A tryptophan on a helix was the landmark of this site on the target, a YbjN domain-containing protein. The site also took in neighboring strands and loops, where other aromatic side chains mixed with many acidic ones. The binder was a nanobody (VHH) of 121 residues. All structures and binding outcomes described here were computed, not measured.

Target sequence: MTSAEDEATEQGWDGPWYRVRPERFEASFVPDADEDLDAVCNVDVEVRLSSDDSRWSATVFTLAEVERLMARWSRTGEELGGRHFRCSDGLIVRDAGIGNITQVLAGLLDTGAFTRVLQRLADE

Starting nanobody: ELQLVESGGGLVQAGGSLTVSCAASGFTLGRRLMGWSRQAPGKERELVAGIFIRGTTGYADTVKGRFTISRDNAKNTLYLQMNSLKPEDTAMYYCARGSGLSWSNYEVYYWGQGTQVTVSG

A model of the two together, with the target as the first chain:
């Protein structure tokens, strides 16, 4: 399930992971099994860069999903009743979907912001 | 709607064992970073066990070797087996769903209502 712009990019399921492999990296997402990939709005992602095999992570939210979480917390009392939101490796995107998130990741590499935005994972 | 419902708490004597469980609905538990937190009276919540998407587990030092986190993906249920219980393990135990791919970065976004574990003696 890919956008038209990503039809040539290798991608597919590997157990619980949905993996997308453009030339510069492999992004591995963990969406729910019955989730529409174009509607994914709250997902963990691991990125392996082709250049040096380094691994990076983010938790990706849409702005709407952040609002939904904070509204839930207003009912449960969590996070001061939803008066704040913080996620240390959080990345907020405007539009949902694995295809959009993959394009955002590519854009972060293009601009040189990738290492400032995503969190490095180390094998130690 | 996403729900986390804990059960299995109770009163147990020091040295005893107890298993608490968490039934998840509204999402696929095996595709999420899941864990258990606890909160004793007057204390902050602390993460005591986590199970990560690749199947590895992590534990707080205070429970290593005594607690085992596990899941049954067919039942969409998370478990915490607690052995060699001590009075300091007395707390409300919360099923947790969060984010992060390492123990040090695991942040909880959803909690259930909790199940009370009381260790006497």
């Amino acid at each position: 399930m890919t956008s038209a712009e990503d039809e040539a990019t290798e991608q597919g399921w590997d157990g619980p992971w949905y993996r997308v492999r453009p030339e510069r990296f492999e992004a591995s997402f963990v969406p729910d099994a019955d989730e529409d990939l174009d509607a994914v709005c709250n997902v963990d992602v691991e990125v392996r860069l082709s250049s040096d095999d380094s691994r990076w992570s983010a938790t990706v939210f849409t702005l709407a999903e952040v609002e939904r979480l904070m509204a839930r917390w207003s009912r449960t009392g969590e996070e001061l009743g939803g008066r704040h939101f913080r996620c240390s490796d959080g990345l907020i995107v405007r539009d949902a979907g694995i295809g959009n998130i993959t394009q955002v990741l590519a854009g972060l590499l293009d601009t040189g912001a990738f290492t400032r935005v995503l969190q490095r994972l180390a094998d130690e | 709607e996403l729900q986390l419902v804990e059960s299995g708490g109770g009163l147990v004597q020091a040295g005893g064992s107890l298993t608490v469980s968490c039934a998840a609905s509204g999402f696929t538990l095996g595709r999420r970073l899941m864990g258990w937190s606890r909160q004793a009276p007057g204390k902050e919540r602390e993460l005591v066990a986590g199970i990560f998407i690749r199947g590895t587990t992590g534990y707080a030092d205070t429970v290593k070797g005594r607690f085992t986190i596990s899941r049954d993906n067919a039942k969409n249920t998370l478990y915490l087996q607690m052995n060699s219980l001590k009075p300091e393990d007395t707390a409300m135990y919360y099923c947790a769903r969060g984010s992060g791919l390492s123990w040090s970065n695991y942040e909880v976004y959803y909690w259930g209502q909790g199940t009370q574990v009381t260790v006497s003696g």

Residues were numbered sequentially along each chain, without an antibody numbering scheme. Each variant was made from the working design, meaning the best nanobody so far, and compared with it. The starting design could not be placed reliably on the target.

R32E, in the binder's CDR1 loop, seemed to diminish predicted affinity. The edit reversed a charge, replacing a long, positive arginine with a shorter, negative glutamate. Neither version had a dependable position on the target, so no contact could be blamed, although adding an acid was plausibly a poor match for so acidic a site.

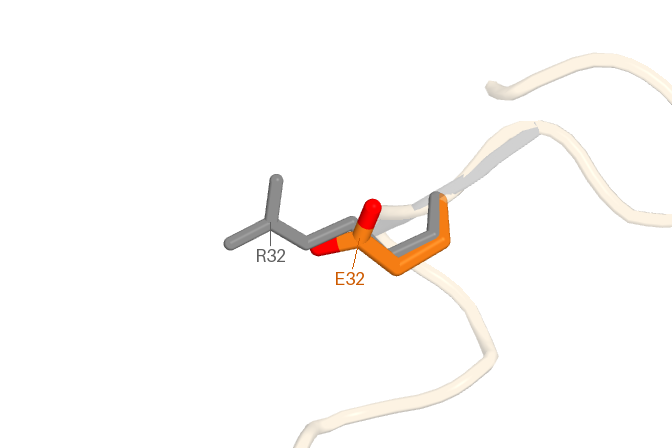
R32E, with the old binder laid onto the new pose, the old side chain gray and the new one orange; target residues, blue in close-ups, were too distant to draw here. Only one of the repeated predictions is pictured each time, with dashes for its possible hydrogen bonds; the text counts only contacts that most of the models share.

Relative to the working design, Y109L did not appreciably alter the modelled association with the target. This CDR3 edit removed an aromatic ring and its hydroxyl while keeping a hydrophobic side chain. The binder's placement stayed uncertain, and the tyrosine was retained.

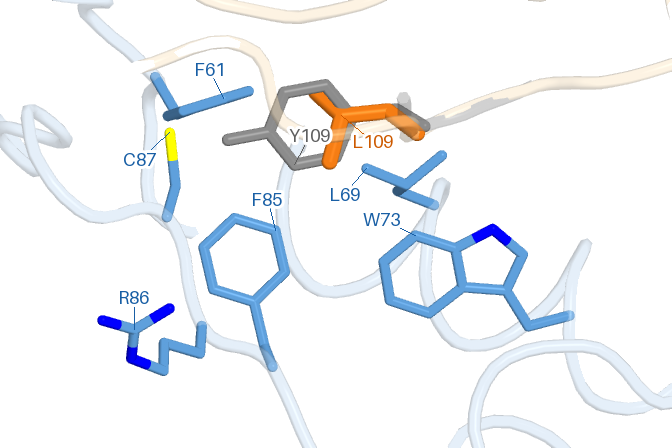
Y109L, with target residues including Phe61, Leu69, Trp73 and Cys87.

For F27R+G100K, the predicted binding outlook was negative. An aromatic residue in CDR1 and a flexible glycine in CDR3 both became long, positively charged residues. No trustworthy contacts emerged to separate their effects, but simply adding positive charge against an acidic target had not helped.

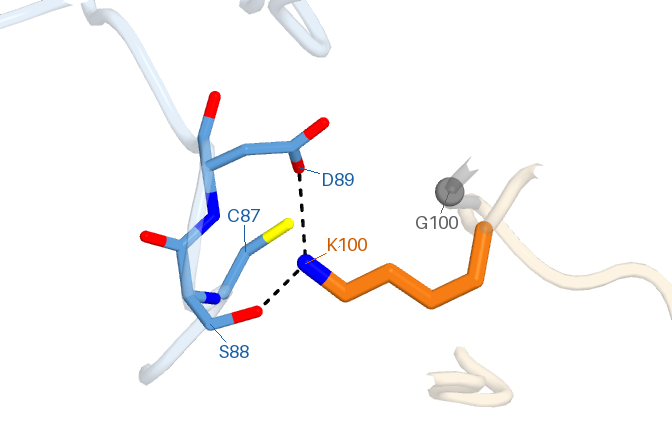
G100K, with target residues Cys87, Ser88 and Asp89.

When the binder took on R32G+L101F, its engagement with the target was expected to be impaired. CDR1 lost an arginine side chain altogether, while a branched leucine in CDR3 became a larger, flat ring. The complex remained poorly defined, and either edit could have been responsible.

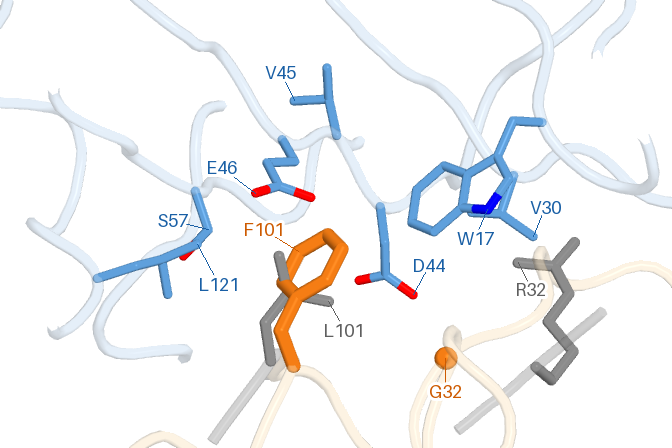
R32G+L101F, with target residues including Trp17, Val30, Asp44 and Glu46.

I53V seemed to leave predicted affinity intact. Valine kept the branched, hydrophobic character of this CDR2 residue with one carbon fewer, so a small effect made chemical sense. There was no settled interface against which to check that idea, and the edit was not carried forward.

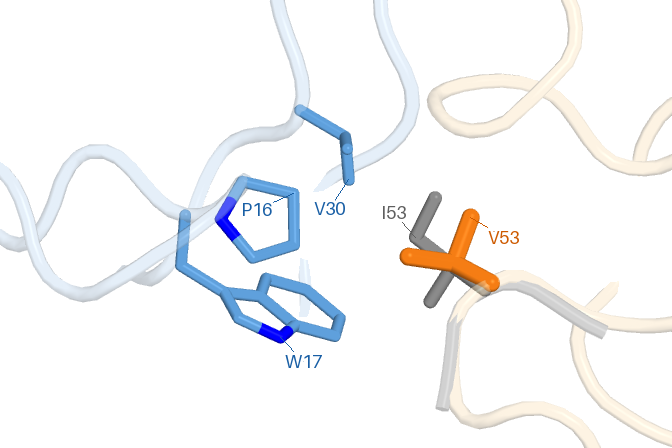
I53V, with target residues Pro16, Trp17 and Val30.

Compared with the working design, T28N+Y110E weakened the computed association. The first edit exchanged a hydroxyl for an amide in CDR1, and the second replaced an aromatic ring with an acid in CDR3. The latter was the more drastic change, but without a reliable placement or separate tests, the loss belonged to the pair.

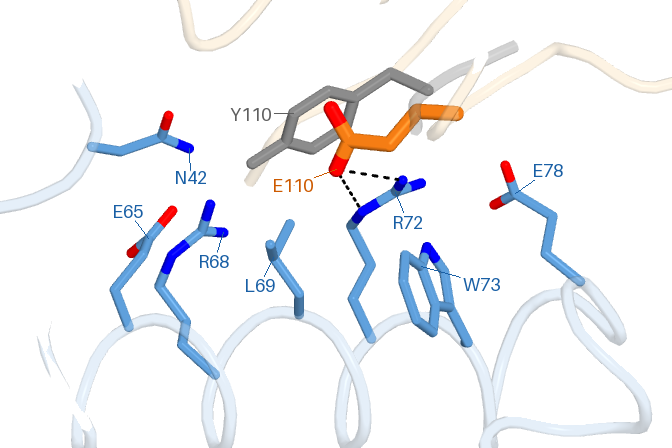
Y110E, with target residues including Arg68, Leu69, Arg72 and Trp73.

The modelled binding outlook for Y110S was negative. Serine preserved a hydroxyl at this CDR3 position but gave up the ring that carried it. Together with the preceding variant, this suggested that binder position 110 benefited from nonpolar bulk, an inference that no dependable contacts were available to support.

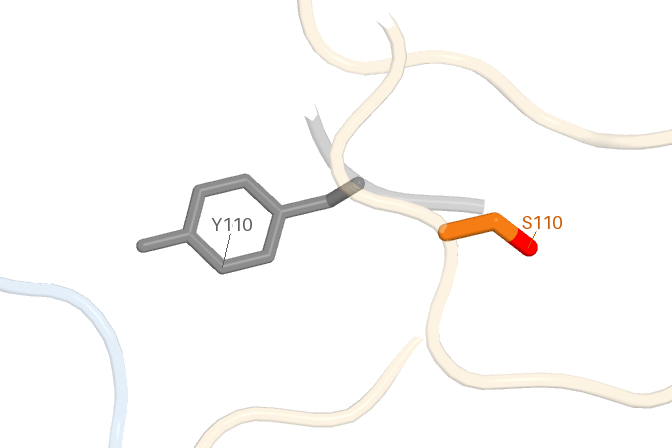
Y110S, with the old binder laid onto the new pose and no target residue near enough to draw.

With G98Y, the binder's engagement was predicted to suffer. The edit put a large ring near the start of CDR3, where there had been no side chain. It might have crowded the loop or restricted its backbone, but the model was too uncertain to say.

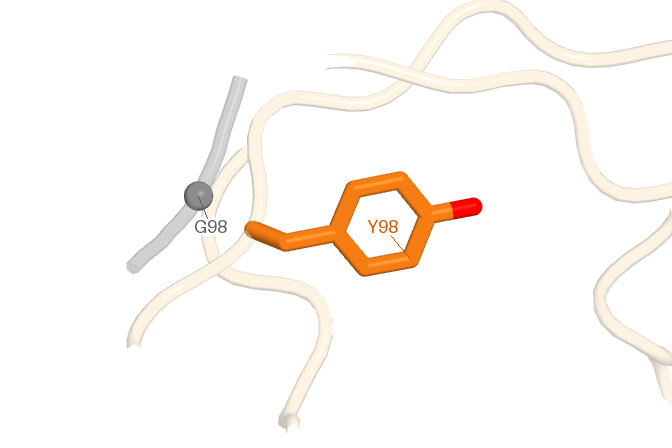
G98Y, with no target residue close enough to be drawn.

R54W appeared to lower computed affinity. A flexible, charged CDR2 side chain became a rigid, largely hydrophobic one that could no longer form a salt bridge. Tryptophan can bury a great deal of surface, yet here it brought no well-defined interface, and the cause of the loss stayed unknown.

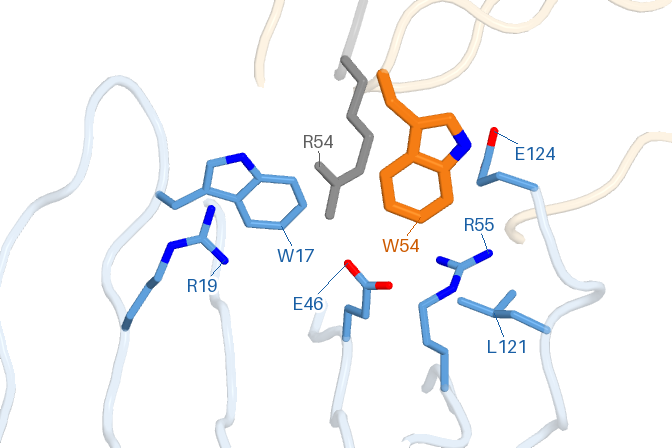
R54W, with target residues including Trp17, Glu46 and Arg55.

Relative to the working design, R32Q weakened the predicted association. Glutamine kept some of arginine's length and hydrogen-bonding ability but lacked its charge. Contacts again could not be assigned. Still, both an acidic and a neutral replacement had now fared worse on their own, suggesting that the charge or reach of binder Arg32 mattered.

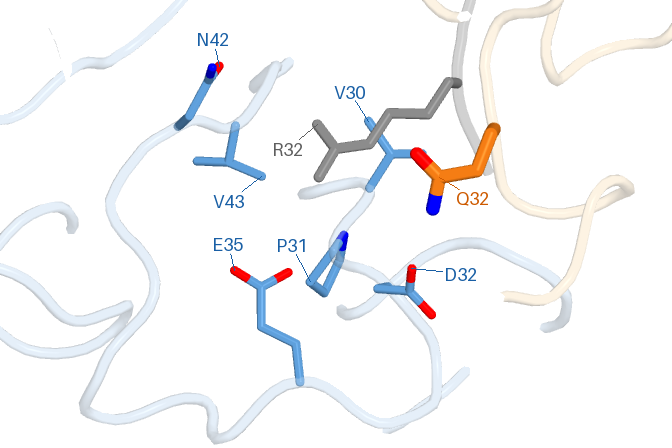
R32Q, with target residues including Val30, Asp32 and Asn42.

For N105S, the computed binding outlook was about neutral. One small, uncharged hydrogen-bonding residue replaced another in CDR3, and the binder's position remained unresolved. The edit was set aside, leaving the starting sequence as the working design.

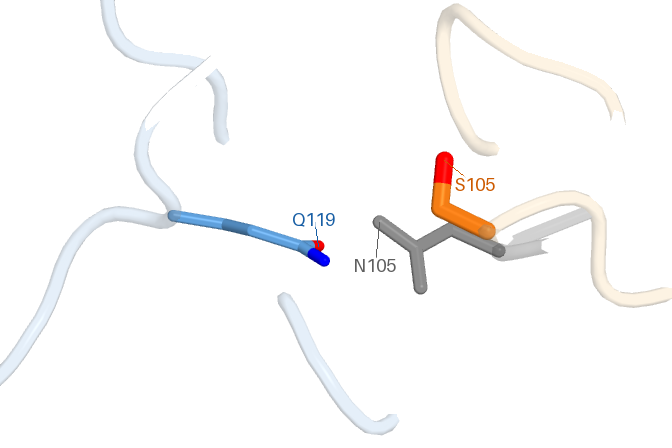
N105S, with target residue Gln119.

When the binder took on E107S, its engagement with the target was predicted to be enhanced. For the first time, the complex had a credible arrangement. The new CDR3 serine rested against target Cys87 and made a hydrogen bond to the backbone of target Ser88.

A short hydroxyl side chain suits such a close approach to a loop backbone. Glutamate would probably have needed more room, and would have brought a negative charge toward a target loop that already carried Asp89. Whether size or charge mattered more could not be told. E107S entered the working design.

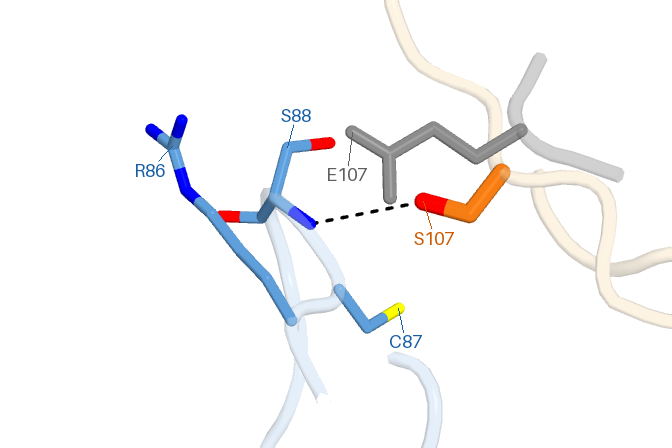
E107S, with target residues Arg86, Cys87 and Ser88.

G100I seemed to diminish predicted affinity sharply. The backbone of binder Gly100, in CDR3, had been hydrogen bonded to Asp44 on a target strand. With isoleucine there, the whole binder lost its defined placement. Glycine can bring a backbone very near its partner and adopt angles that branched residues resist, and either property might have been needed. That reading also fitted the earlier loss with G100K, although that edit had not been tested alone. The glycine stayed.

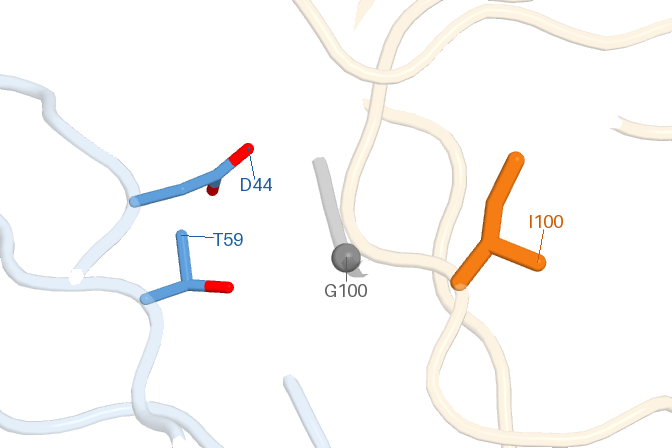
G100I, with target residues Asp44 and Thr59.

Against the working design, Y109L+Y110I strengthened the modelled association. Binder Tyr109 had lain against target Phe61, Leu69 and Trp73 and hydrogen bonded to target Asn42. Leucine kept the contacts with Phe61 and Trp73, along with a backbone hydrogen bond to Trp73. Next door, binder Tyr110 had touched target Leu69 and Arg72 and hydrogen bonded to target Arg68, whereas isoleucine touched only Leu69.

The interface also shifted elsewhere. The backbones of binder Leu2 and Trp111 gained hydrogen bonds to target Arg72 and Glu78, respectively, and binder Ser107 gained another to target Ser88. Binder Arg45 lost its salt bridge with target Glu78. The smaller aliphatic side chains may have let the nanobody settle more comfortably against the helix, despite the contacts they surrendered. Both edits were carried forward.

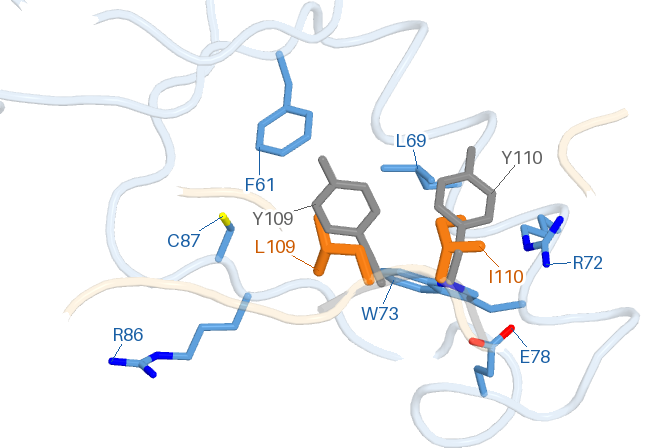
Y109L+Y110I, with target residues including Phe61, Leu69, Arg72 and Trp73.

The predicted binding outlook for G58Q+I110Y was negative. Binder position 58, in CDR2, made no lasting contact with the target as either glycine or glutamine. The restored Tyr110 lay against target Leu69 and Arg72 and hydrogen bonded to target Asn42. Meanwhile, binder Arg32 lost its own hydrogen bond to Asn42, and binder Asn105 lost its bond to target Ser88. The tyrosine may have competed with an existing partner, but an indirect effect of G58Q could not be excluded. Neither edit was kept.

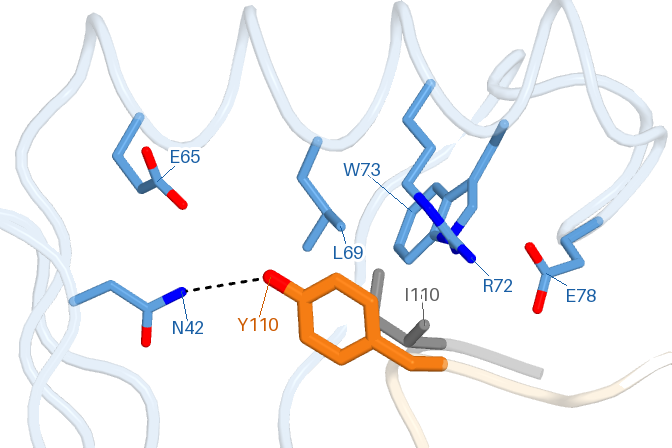
I110Y, with target residues including Asn42, Leu69 and Arg72.

With L109Y, the binder's engagement was expected to be impaired. Tyrosine regained its contact with target Leu69 and its hydrogen bond to target Asn42, and binder Glu1 picked up a salt bridge with target Arg75. Once again, however, binder Arg32 gave up its hydrogen bond to Asn42, this time bonding to the backbone of target Val30.

This reversal isolated position 109 and showed that leucine was preferred in this setting, perhaps because it covered the aromatic patch while leaving Asn42 to the arginine. Y109L had been neutral in the starting design, so its value apparently depended on the surrounding sequence. The leucine remained.

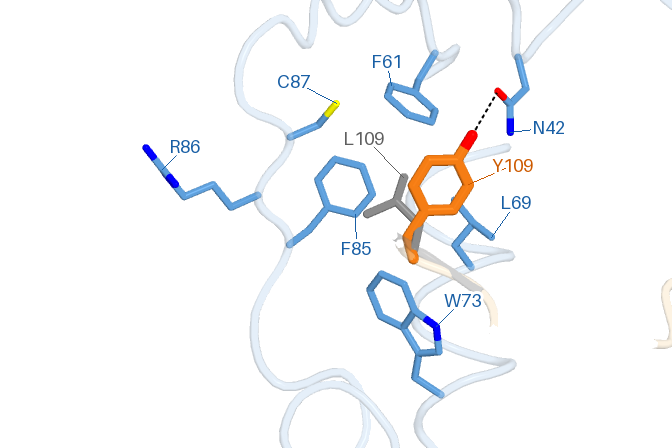
L109Y, with target residues including Asn42, Phe61, Leu69 and Trp73.

F52L seemed to enhance predicted affinity greatly. Neither phenylalanine nor leucine at this CDR2 position touched the target consistently, and the only change noted elsewhere was the loss of a hydrogen bond from binder Ser107 to target Ser88. The contacts therefore did not explain the gain. A smaller side chain might have eased packing among the binder's own loops, but that was conjecture. F52L joined the working design.

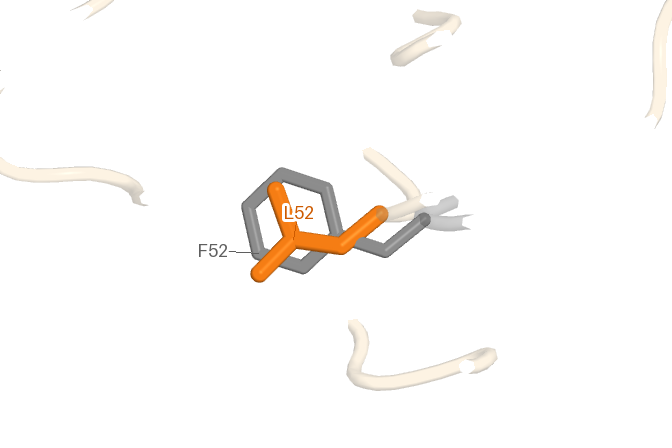
F52L, with no target residue near enough to be shown.

Relative to the working design, N105D+L109Y greatly weakened the computed association. Binder Asn105 had hydrogen bonded to target Ser88 and nestled against target Asp89 and Gln119. Aspartate kept the Gln119 contact, but lost the hydrogen bond and placed its negative charge close to that of Asp89. At binder position 109, tyrosine retained the backbone hydrogen bond to target Trp73 but lost leucine's packing against target Phe61, Trp73 and Cys87.

In CDR1, binder Arg32 gained a salt bridge with target Asp32, while binder Thr28 lost its hydrogen bond to the same residue. Charge repulsion plausibly added to the cost already seen for L109Y, although N105D was never tested alone. Both edits were discarded.

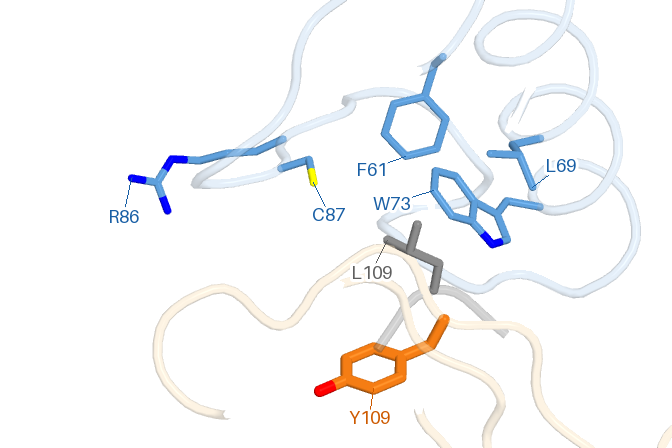
L109Y, with target residues Phe61, Leu69, Trp73, Arg86 and Cys87.

The best design overall thus carried F52L+E107S+Y109L+Y110I. It was predicted to bind far better than the starting nanobody, and its interface was modelled with confidence.

Final nanobody: ELQLVESGGGLVQAGGSLTVSCAASGFTLGRRLMGWSRQAPGKERELVAGILIRGTTGYADTVKGRFTISRDNAKNTLYLQMNSLKPEDTAMYYCARGSGLSWSNYSVLIWGQGTQVTVSG

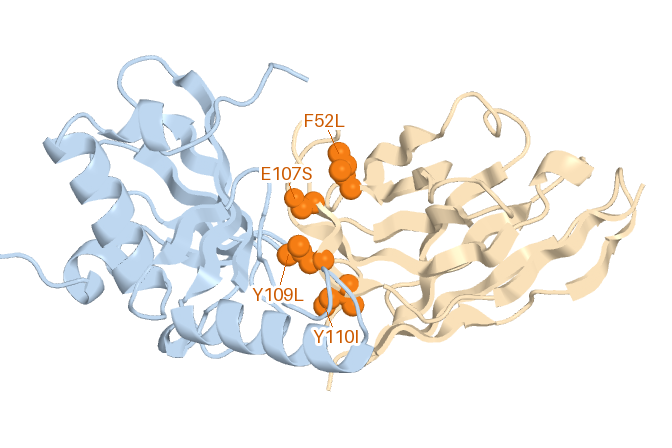
The whole final complex, with the target pale blue, the binder pale orange and the side chains changed by F52L+E107S+Y109L+Y110I as orange spheres.

Taken together, the predictions favored a binder whose CDR3 met each part of the site with suitable chemistry. At the hydrophobic patch formed by target Phe61, Leu69 and Trp73, they preferred compact aliphatic side chains: leucine at binder position 109 and, less certainly, isoleucine at 110. Beside the target loop from Cys87 to Asp89, they favored small, neutral, polar residues, with serine at 107 and asparagine at 105. Along the strands, binder Gly100 offered its backbone to target Asp44, while binder Leu101 covered target Trp17 and the stretch from Asp44 to Glu46.

Around that core, the favored design paired polar residues with specific partners. Binder Thr28 and Arg31 held the target loop around Asp32, binder Arg32 hydrogen bonded to target Asn42, and binder Arg54 formed a salt bridge with target Glu46. From the binder's framework, Glu1 paired with target Arg72 and Arg75, and Trp111 met target Glu78. Leucine was strongly preferred to phenylalanine at binder position 52, despite having no steady partner on the target.

The predictions argued against replacing the binder's arginines at 32 and 54, adding bulk at its glycines 98 and 100, or placing acids near target Asp89. They also disfavored variants in which a tyrosine reached target Asn42 as binder Arg32 let go of it, a sign that a new contact had to be weighed against whatever it displaced.